Student: The target is a DUF3572 domain-containing protein from Hyphomicrobiales: MTPEAAETLALEAISFIAGDEDLVAGLFDQTGMGVDELRDALGNADTVGQTLAGVLDYLLMNDEWVLNFAEQVNIAPEKVLSARVALPGGQHWGSI

The starting nanobody, numbered sequentially, is: EVQLVESGGGLVQPGGSLRLSCAASGYLVRYFDMGWYRQAPGKGREFVAAIEVLGTLIYADSVKGRFTISRDNSKNTVYLQMNSLRAEDTAVYYCAAPEPFNPDDFYWGQGTQVTVSS

Computed backbone of the complex, before any changes:
């Protein structure tokens, strides 16, 4: 999946989350963000990529969410992980 | 709620083997990189091993060739097979799962004690 297609899918995932009161509340509870903080992060070129990646990570925490999203946007559920892999960000493994 | 539960620790003689398990709930091990860390008394948490979502395995130099990380997606569980154990492997072992939006932060289990002693 191209980075551009992955970004498009992540934006669709935001719309999916925003359409469900419980999902949007869970996202804000988990991140400590509100609507304004999310909007600011998405509008900043330095943070948008990692924010989109975080949105997909949130969705990937639950199989039912992944399946419902994939059905809504008419894609194979495996494409959600493919999109996440195409976005920037990885783990830095080192002593803490 | 994310929960990581480590098990399989215990007392073992030098040269022995143990298999650690990390059972996850509220978190799907097949979608995320997963890791093991360890902490000896009075020290910080030391990286041990990781399995990346695409299957890449990463080991600390001190455990290469002795430890093997693996994952069973059907059981939502990550494993650490520890062979040829040494006294310096004595520590509490922790499973680590990345937090969404915070790539350098982890959910942690409560840990399982591994003691290697004569």
């Amino acid at each position: 999946m191209t980075p551009e297609a992955a970004e498009t899918l992540a934006l669709e995932a935001i719309s999916f989350i925003a359409g469900d009161e419980d999902l949007v509340a869970g996202l804000f509870d988990q991140t400590g963000m509100g609507v304004d903080e999310l909007r600011d992060a998405l509008g900043n070129a330095d943070t948008v990529g990692q924010t989109l990646a975080g949105v997909l990570d949130y969705l990937l925490m639950n199989d039912e969410w992944v399946l419902n999203f994939a059905e809504q946007v008419n894609i194979a559920p495996e494409k959600v992980l493919s999109a996440r892999v195409a976005l920037p960000g990885g783990q830095h493994w080192g002593s803490i | 709620e994310v929960q990581l539960v480590e098990s399989g620790g215990g007392l073992v003689q030098p040269g022995g083997s143990l298999r650690l398990s990390c059972a996850a709930s509220g978190y799907l091990v097949r979608y995320f990189d997963m890791g093991w860390y360890r902490q000896a008394p009075g020290k910080g948490r030391e990286f041990v091993a990781a399995i990346e979502v695409l299957g890449t395995l990463i080991y600390a130099d001190s455990v290469k060739g002795r430890f093997t990380i693996s994952r069973d997606n059907s059981k939502n569980t990550v494993y650490l097979q520890m062979n040829s154990l040494r006294a310096e492997d004595t520590a509490v072992y922790y499973c680590a799962a990345p937090e969404p939006f915070n790539p350098d932060d982890f959910y942690w289990g409560q840990g399982t004690q591994v003691t290697v002693s004569s």

Tutor: All structures and binding effects here are computed predictions, not experimental measurements.

Student: Would F32L in the binder's CDR1 change how it binds?

Tutor: Yes, it is predicted to bind far more weakly. F32 rests against the target's D57, L60 and M61, whereas the leucine candidate has no reliable binding pose. Leucine is also hydrophobic, so the flat ring's shape may be what it lacks. The starting sequence remains the working design.

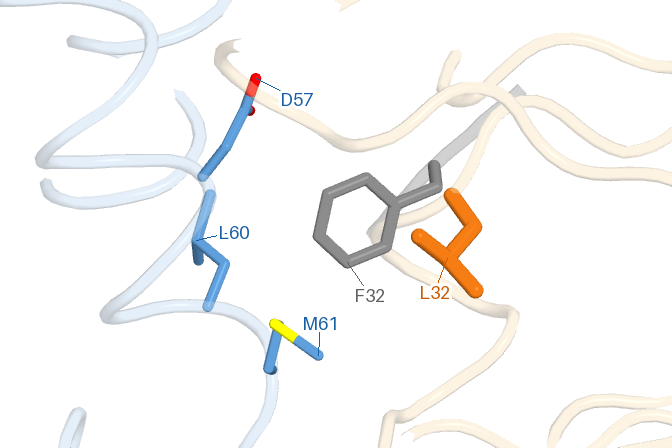
F32L, overlaid on the earlier pose, beside target D57, L60 and M61, with the old side chain gray, the new orange and target residues blue. Only one of the repeated predictions is pictured each time, with dashes for its possible hydrogen bonds; the discussion ignores those that don't recur across predictions.

Student: Suppose someone swaps in G35N, also in CDR1. Is that an upgrade?

Tutor: No, a large predicted downgrade, so glycine stays. G35 just grazes the target's W93, and with asparagine no convincing pose emerges. There may be little room for a side chain there.

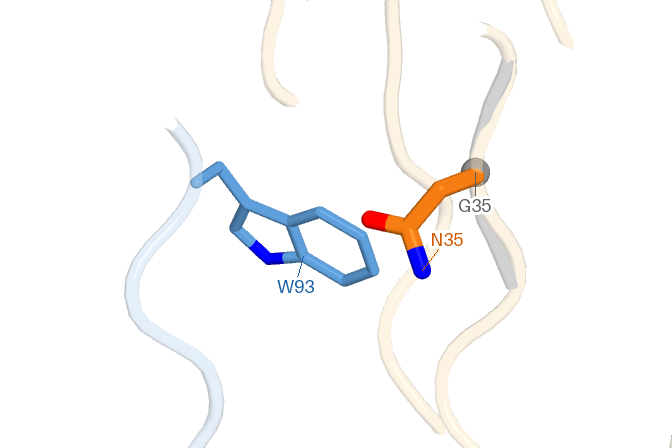
G35N, overlaid on the earlier pose, near target W93.

Student: Imagine a version differing only by E99I in CDR3. How does its affinity compare?

Tutor: Predicted affinity is higher, and this becomes the working design. E99 has no steady target contact, and isoleucine only brushes the target's Q30. Target Q91 trades binder D33 for F106 as a partner, while binder Y107 loses its hydrogen bond to Q30. These contacts don't clearly explain the gain, though shedding an unpaired charge may help.

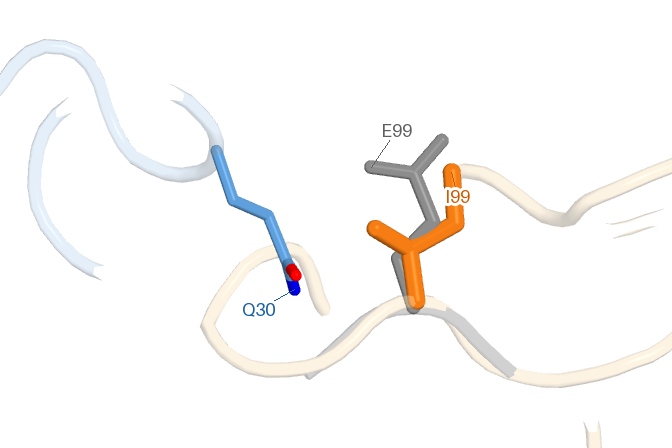
E99I near target Q30.

Student: If A50F is made in CDR2, does binding suffer?

Tutor: Yes, badly in the prediction, so alanine stays. Both side chains touch the target's W93, but with phenylalanine the binder's framework residue F47 loses W93 and G94. Despite new contacts elsewhere, the added bulk seems to unseat this target loop.

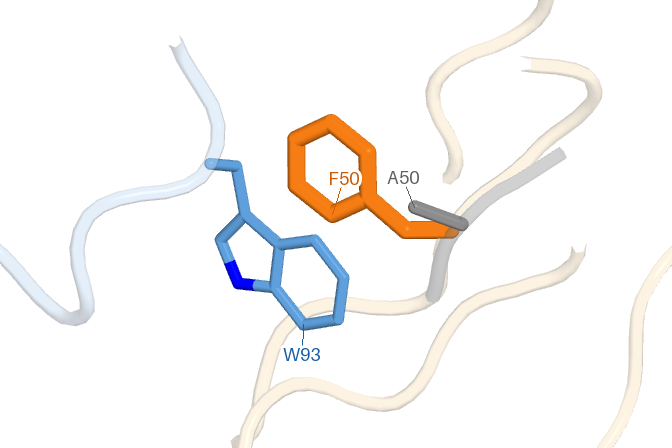
A50F beside target W93.

Student: Is combining Y31H, F32L and E52M harmful or helpful?

Tutor: Very harmful, the prediction suggests, and the candidate is dropped. Binder Y31 lies against target L60 and L81 and hydrogen-bonds to D63, while E52 in CDR2 only grazes target W93. Afterward there is no dependable pose. F32L is damaging alone, so we can't judge the other two.

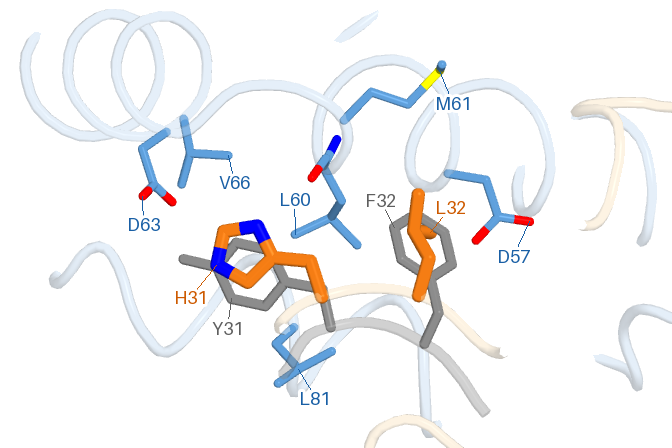
Y31H and F32L with target D57, L60, M61, D63, V66 and L81.

Student: Is binding impaired by A50Y with F101L and P103Q in CDR3?

Tutor: Yes, severely in the model, so none is kept. Binder F101 nestles among target L27, T31, T51, G54 and V55; leucine reaches only T51 and G54. Y50 shifts from target W93 to H92, and binder F47 again loses its grip, although Q103 picks up target Q50 and W93. Crowding at 50 and underfilling at 101 are both plausible causes.

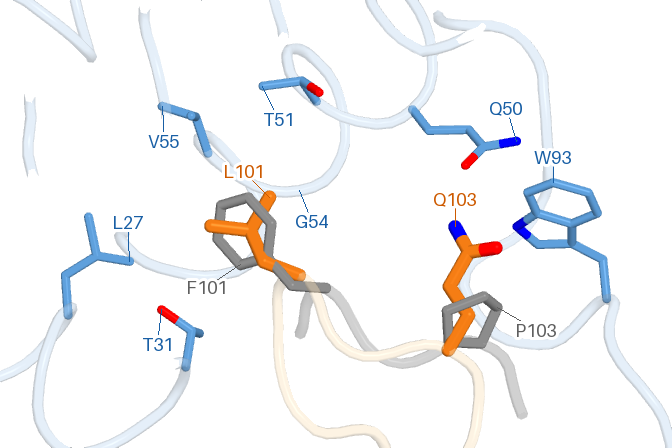
F101L and P103Q with target L27, T31, Q50, T51, G54, V55 and W93.

Student: Would F32Y, G35A and I58Y together make any difference?

Tutor: Yes, predicted binding is far weaker, and the working design stands. No trustworthy pose remains. F32 normally covers target D57, L60 and M61, while G35 and CDR2's I58 skim target W93. All three substitutions add bulk, but none can be singled out.

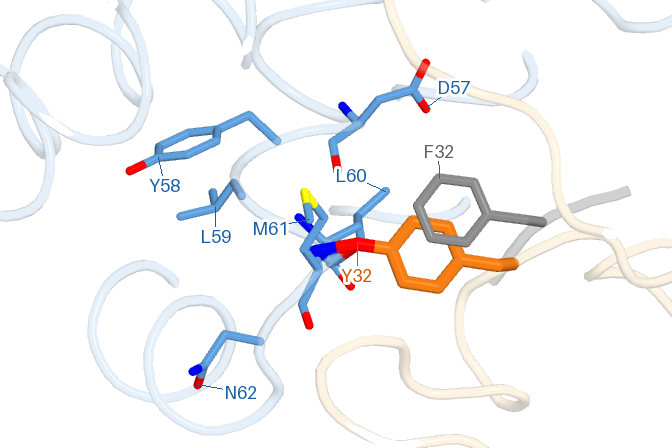
F32Y with target D57, Y58, L59, L60, M61 and N62.

Student: Suppose we swap in D33L in CDR1. Is that an upgrade?

Tutor: No, a steep computed downgrade, so aspartate stays. D33 sits against the target's W93. Leucine might seem a natural partner for tryptophan, yet the candidate finds no reliable pose. Aspartate may help shape the binder's loop, but the contacts don't settle that.

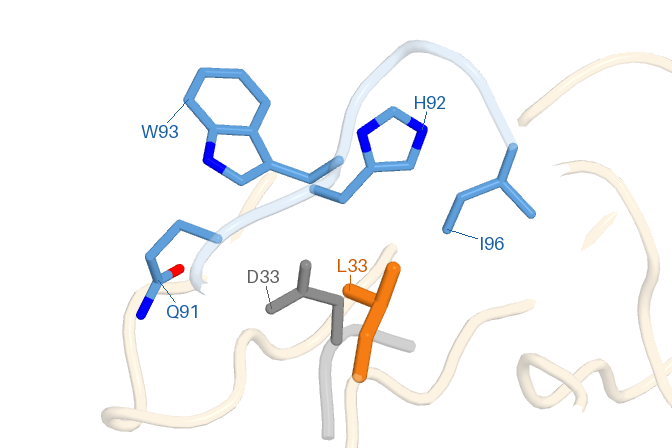
D33L with target Q91, H92, W93 and I96.

Student: Imagine changing only Y107L, in CDR3. How does affinity compare?

Tutor: It is predicted to be much lower, so tyrosine stays. Y107 lightly touches target Q30 and M61, and leucine makes no lasting contact. So small a loss hardly explains the drop; the ring may also brace CDR3.

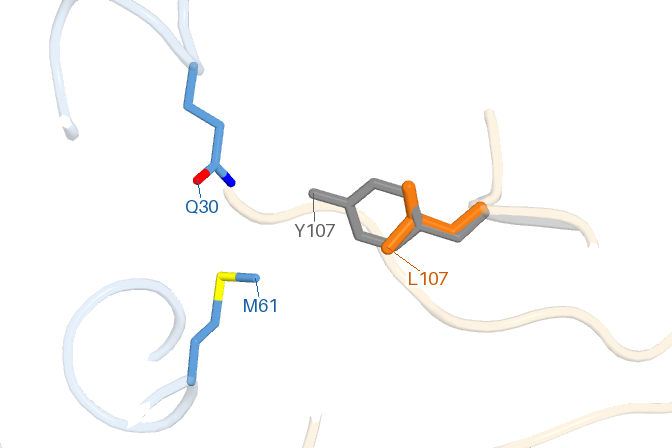
Y107L near target Q30 and M61.

Student: If F32E, F101L and F106Y are made together, does binding suffer?

Tutor: Yes, heavily in the model, and all are discarded. E32 gives up target L60 and M61 and puts a negative charge beside target D57, which probably repels it. L101 loses target L27 and V55 while gaining M33. In CDR3, Y106 keeps target W93 and I96 and hydrogen-bonds to the backbone of H92, evidently not enough to compensate.

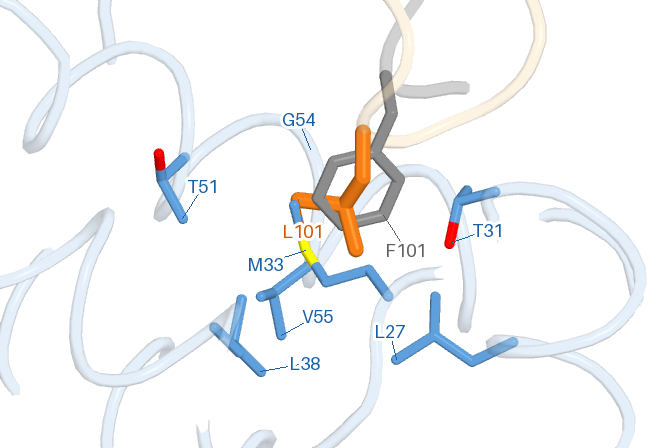
F101L with target L27, T31, M33, L38, T51, G54 and V55.

Student: Is Y27T in CDR1 harmful or helpful?

Tutor: Neither, apparently: predicted binding is about the same, and the working design keeps tyrosine. Either side chain only brushes the target's M61, so the ring seems to contribute little here.

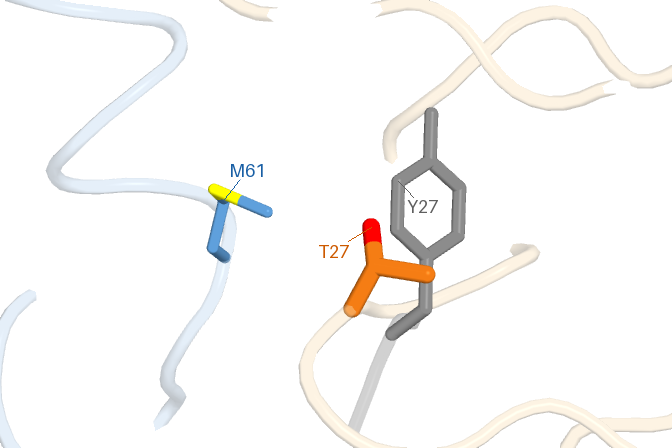
Y27T near target M61.

Student: Is binding impaired by Y31G?

Tutor: Yes, it is predicted to weaken, so this isn't adopted. Glycine loses the hydrogen bond to target D63 and scarcely reaches L60 and L81. Binder L28 gains a backbone bond to target M61, but that apparently cannot replace a side chain at 31.

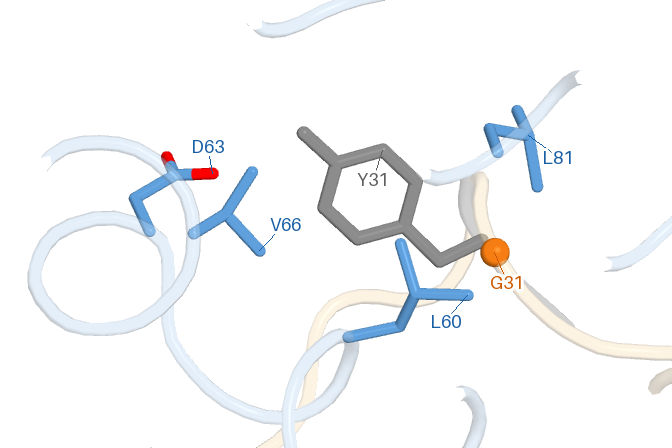
Y31G with target L60, D63, V66 and L81.

Student: Would Y31N leave it binding any differently?

Tutor: Yes, more strongly by prediction, and N31 joins I99 in the working design. Asparagine gives up tyrosine's contacts with target L81 and D63, but still touches L60 and hydrogen-bonds to its backbone. Binder Y107 also gains a bond to the backbone of target Q30. A short amide that reaches the target's main chain seems to suit this spot better than a large ring.

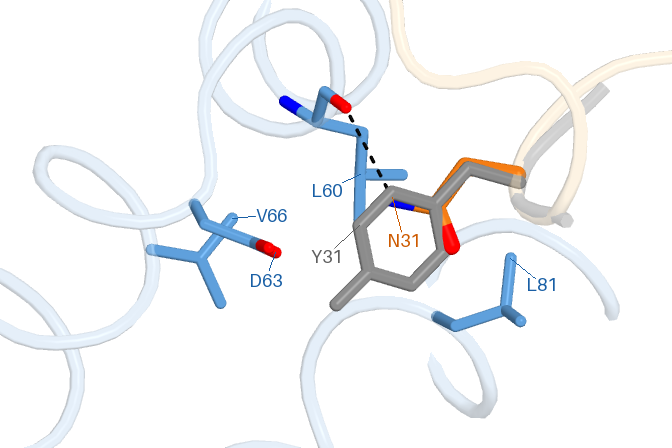
Y31N with target L60, D63, V66 and L81.

Student: Suppose L28A and F32H in CDR1 come in with I58R. Is that an upgrade?

Tutor: Yes, a predicted upgrade, and all three enter the working design. A28 trades leucine's packing against target M61, N62 and D63 for a backbone-to-backbone bond with M61. H32 keeps a flat ring against target L60 and M61 and adds a hydrogen bond to the backbone of D57. R58 lies against target W93, which isoleucine only skimmed; arginine often stacks well on tryptophan. Binder P103 also gains backbone bonds to target Q91 and H92. The credit belongs to the set.

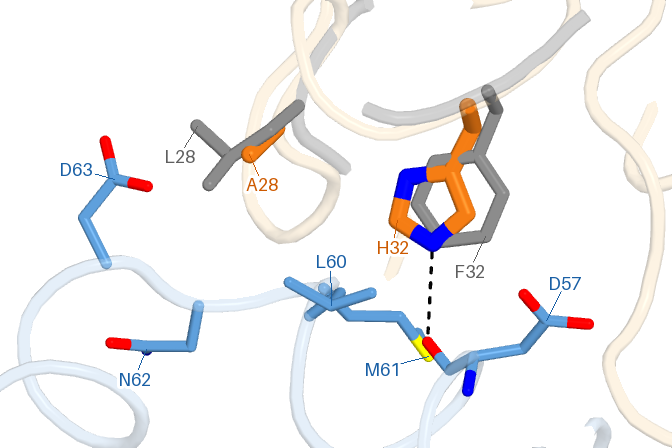
F32H and L28A with target D57, L60, M61, N62 and D63.

Student: Imagine reversing two substitutions with A28L and N31Y, and adding N102F in CDR3. How does affinity compare?

Tutor: Predicted affinity is comparable, so the working design is unchanged. L28 and Y31 regain their packing but lose hydrogen bonds to the target, including the one N31 by now makes to D63. N102 merely grazes target Q91, whereas phenylalanine meets target T31, G32 and M33. Meanwhile, CDR3 loses bonds to target Q91 and H92. Gains and losses may cancel.

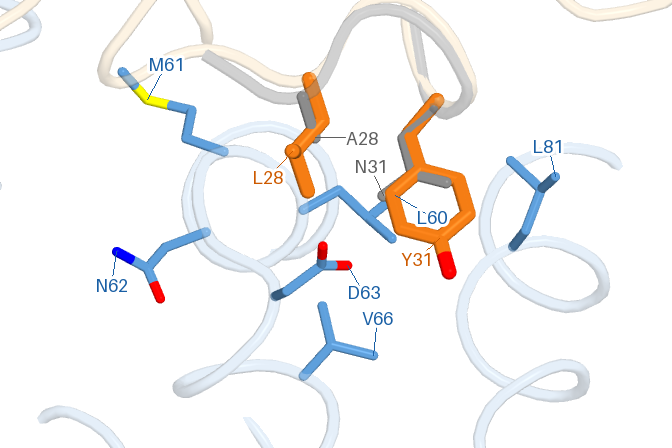
N31Y and A28L with target L60, M61, N62, D63, V66 and L81.

Student: If F101I, D104N and F106D are made in CDR3, does binding suffer?

Tutor: Yes, greatly in the prediction, so none is carried forward. I101 loses target L27 and T51, and N104 lacks aspartate's hydrogen bond to target H92. D106 abandons target Q91, W93 and I96, only brushing H92; a small charged group is a poor substitute for a ring on that largely hydrophobic surface. Framework contacts with target G94 and I96 go too. The blame can't be divided.

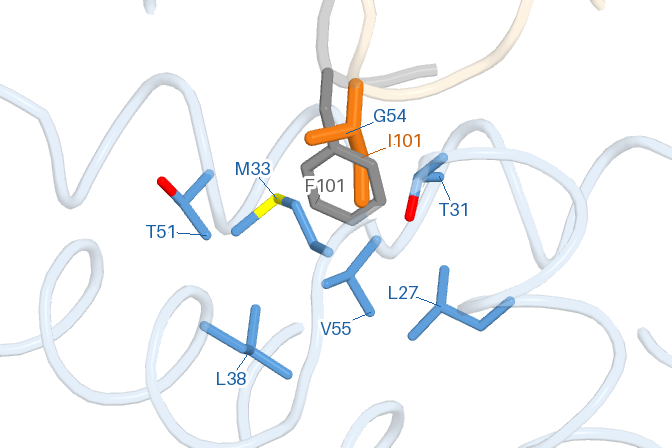
F101I with target L27, T31, M33, L38, T51, G54 and V55.

Student: Which design is best overall?

Tutor: The one carrying L28A, Y31N, F32H, I58R and E99I, which has a confidently modelled interface and is predicted to bind far better than the start: EVQLVESGGGLVQPGGSLRLSCAASGYAVRNHDMGWYRQAPGKGREFVAAIEVLGTLRYADSVKGRFTISRDNSKNTVYLQMNSLRAEDTAVYYCAAPIPFNPDDFYWGQGTQVTVSS

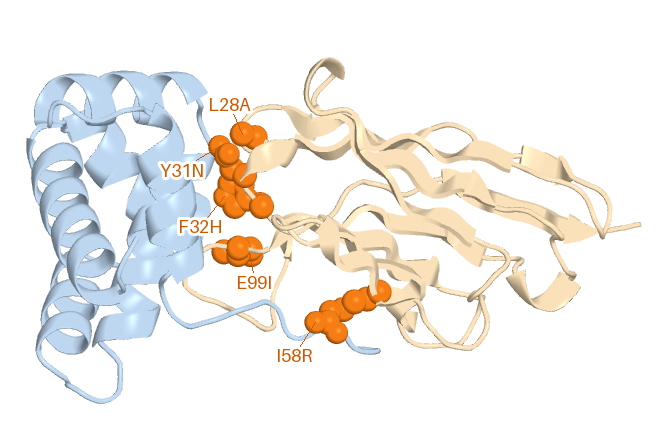
The final complex, with the target pale blue, the binder pale orange and side chains that differ from the start as orange spheres.

Student: So what does this target want from a binder?

Tutor: The predictions favor holding three regions. Along the target's D57 to D63, they favor CDR1 residues that bond to the backbone: asparagine at 31 and, as part of a set, alanine at 28 and histidine at 32. Binder R30 adds a salt bridge to target D63.

Against the target's helices around L27, T31 and V55, they favor a broad aromatic at binder 101, though it is only ever replaced in combinations. Nearby in CDR3, they prefer isoleucine to glutamate at 99 and tyrosine to leucine at 107.

Around the target's loop from Q91 to I96, the favored design uses aromatic Y37, F47, F106 and W108, along with D33, R58 and D104. Small residues at binder 35 and 50 seem to leave room for target W93.

The predictions argue against bulk at those two positions, glycine at 31, leucine at 32 or 33, and probably a negative charge facing target D57.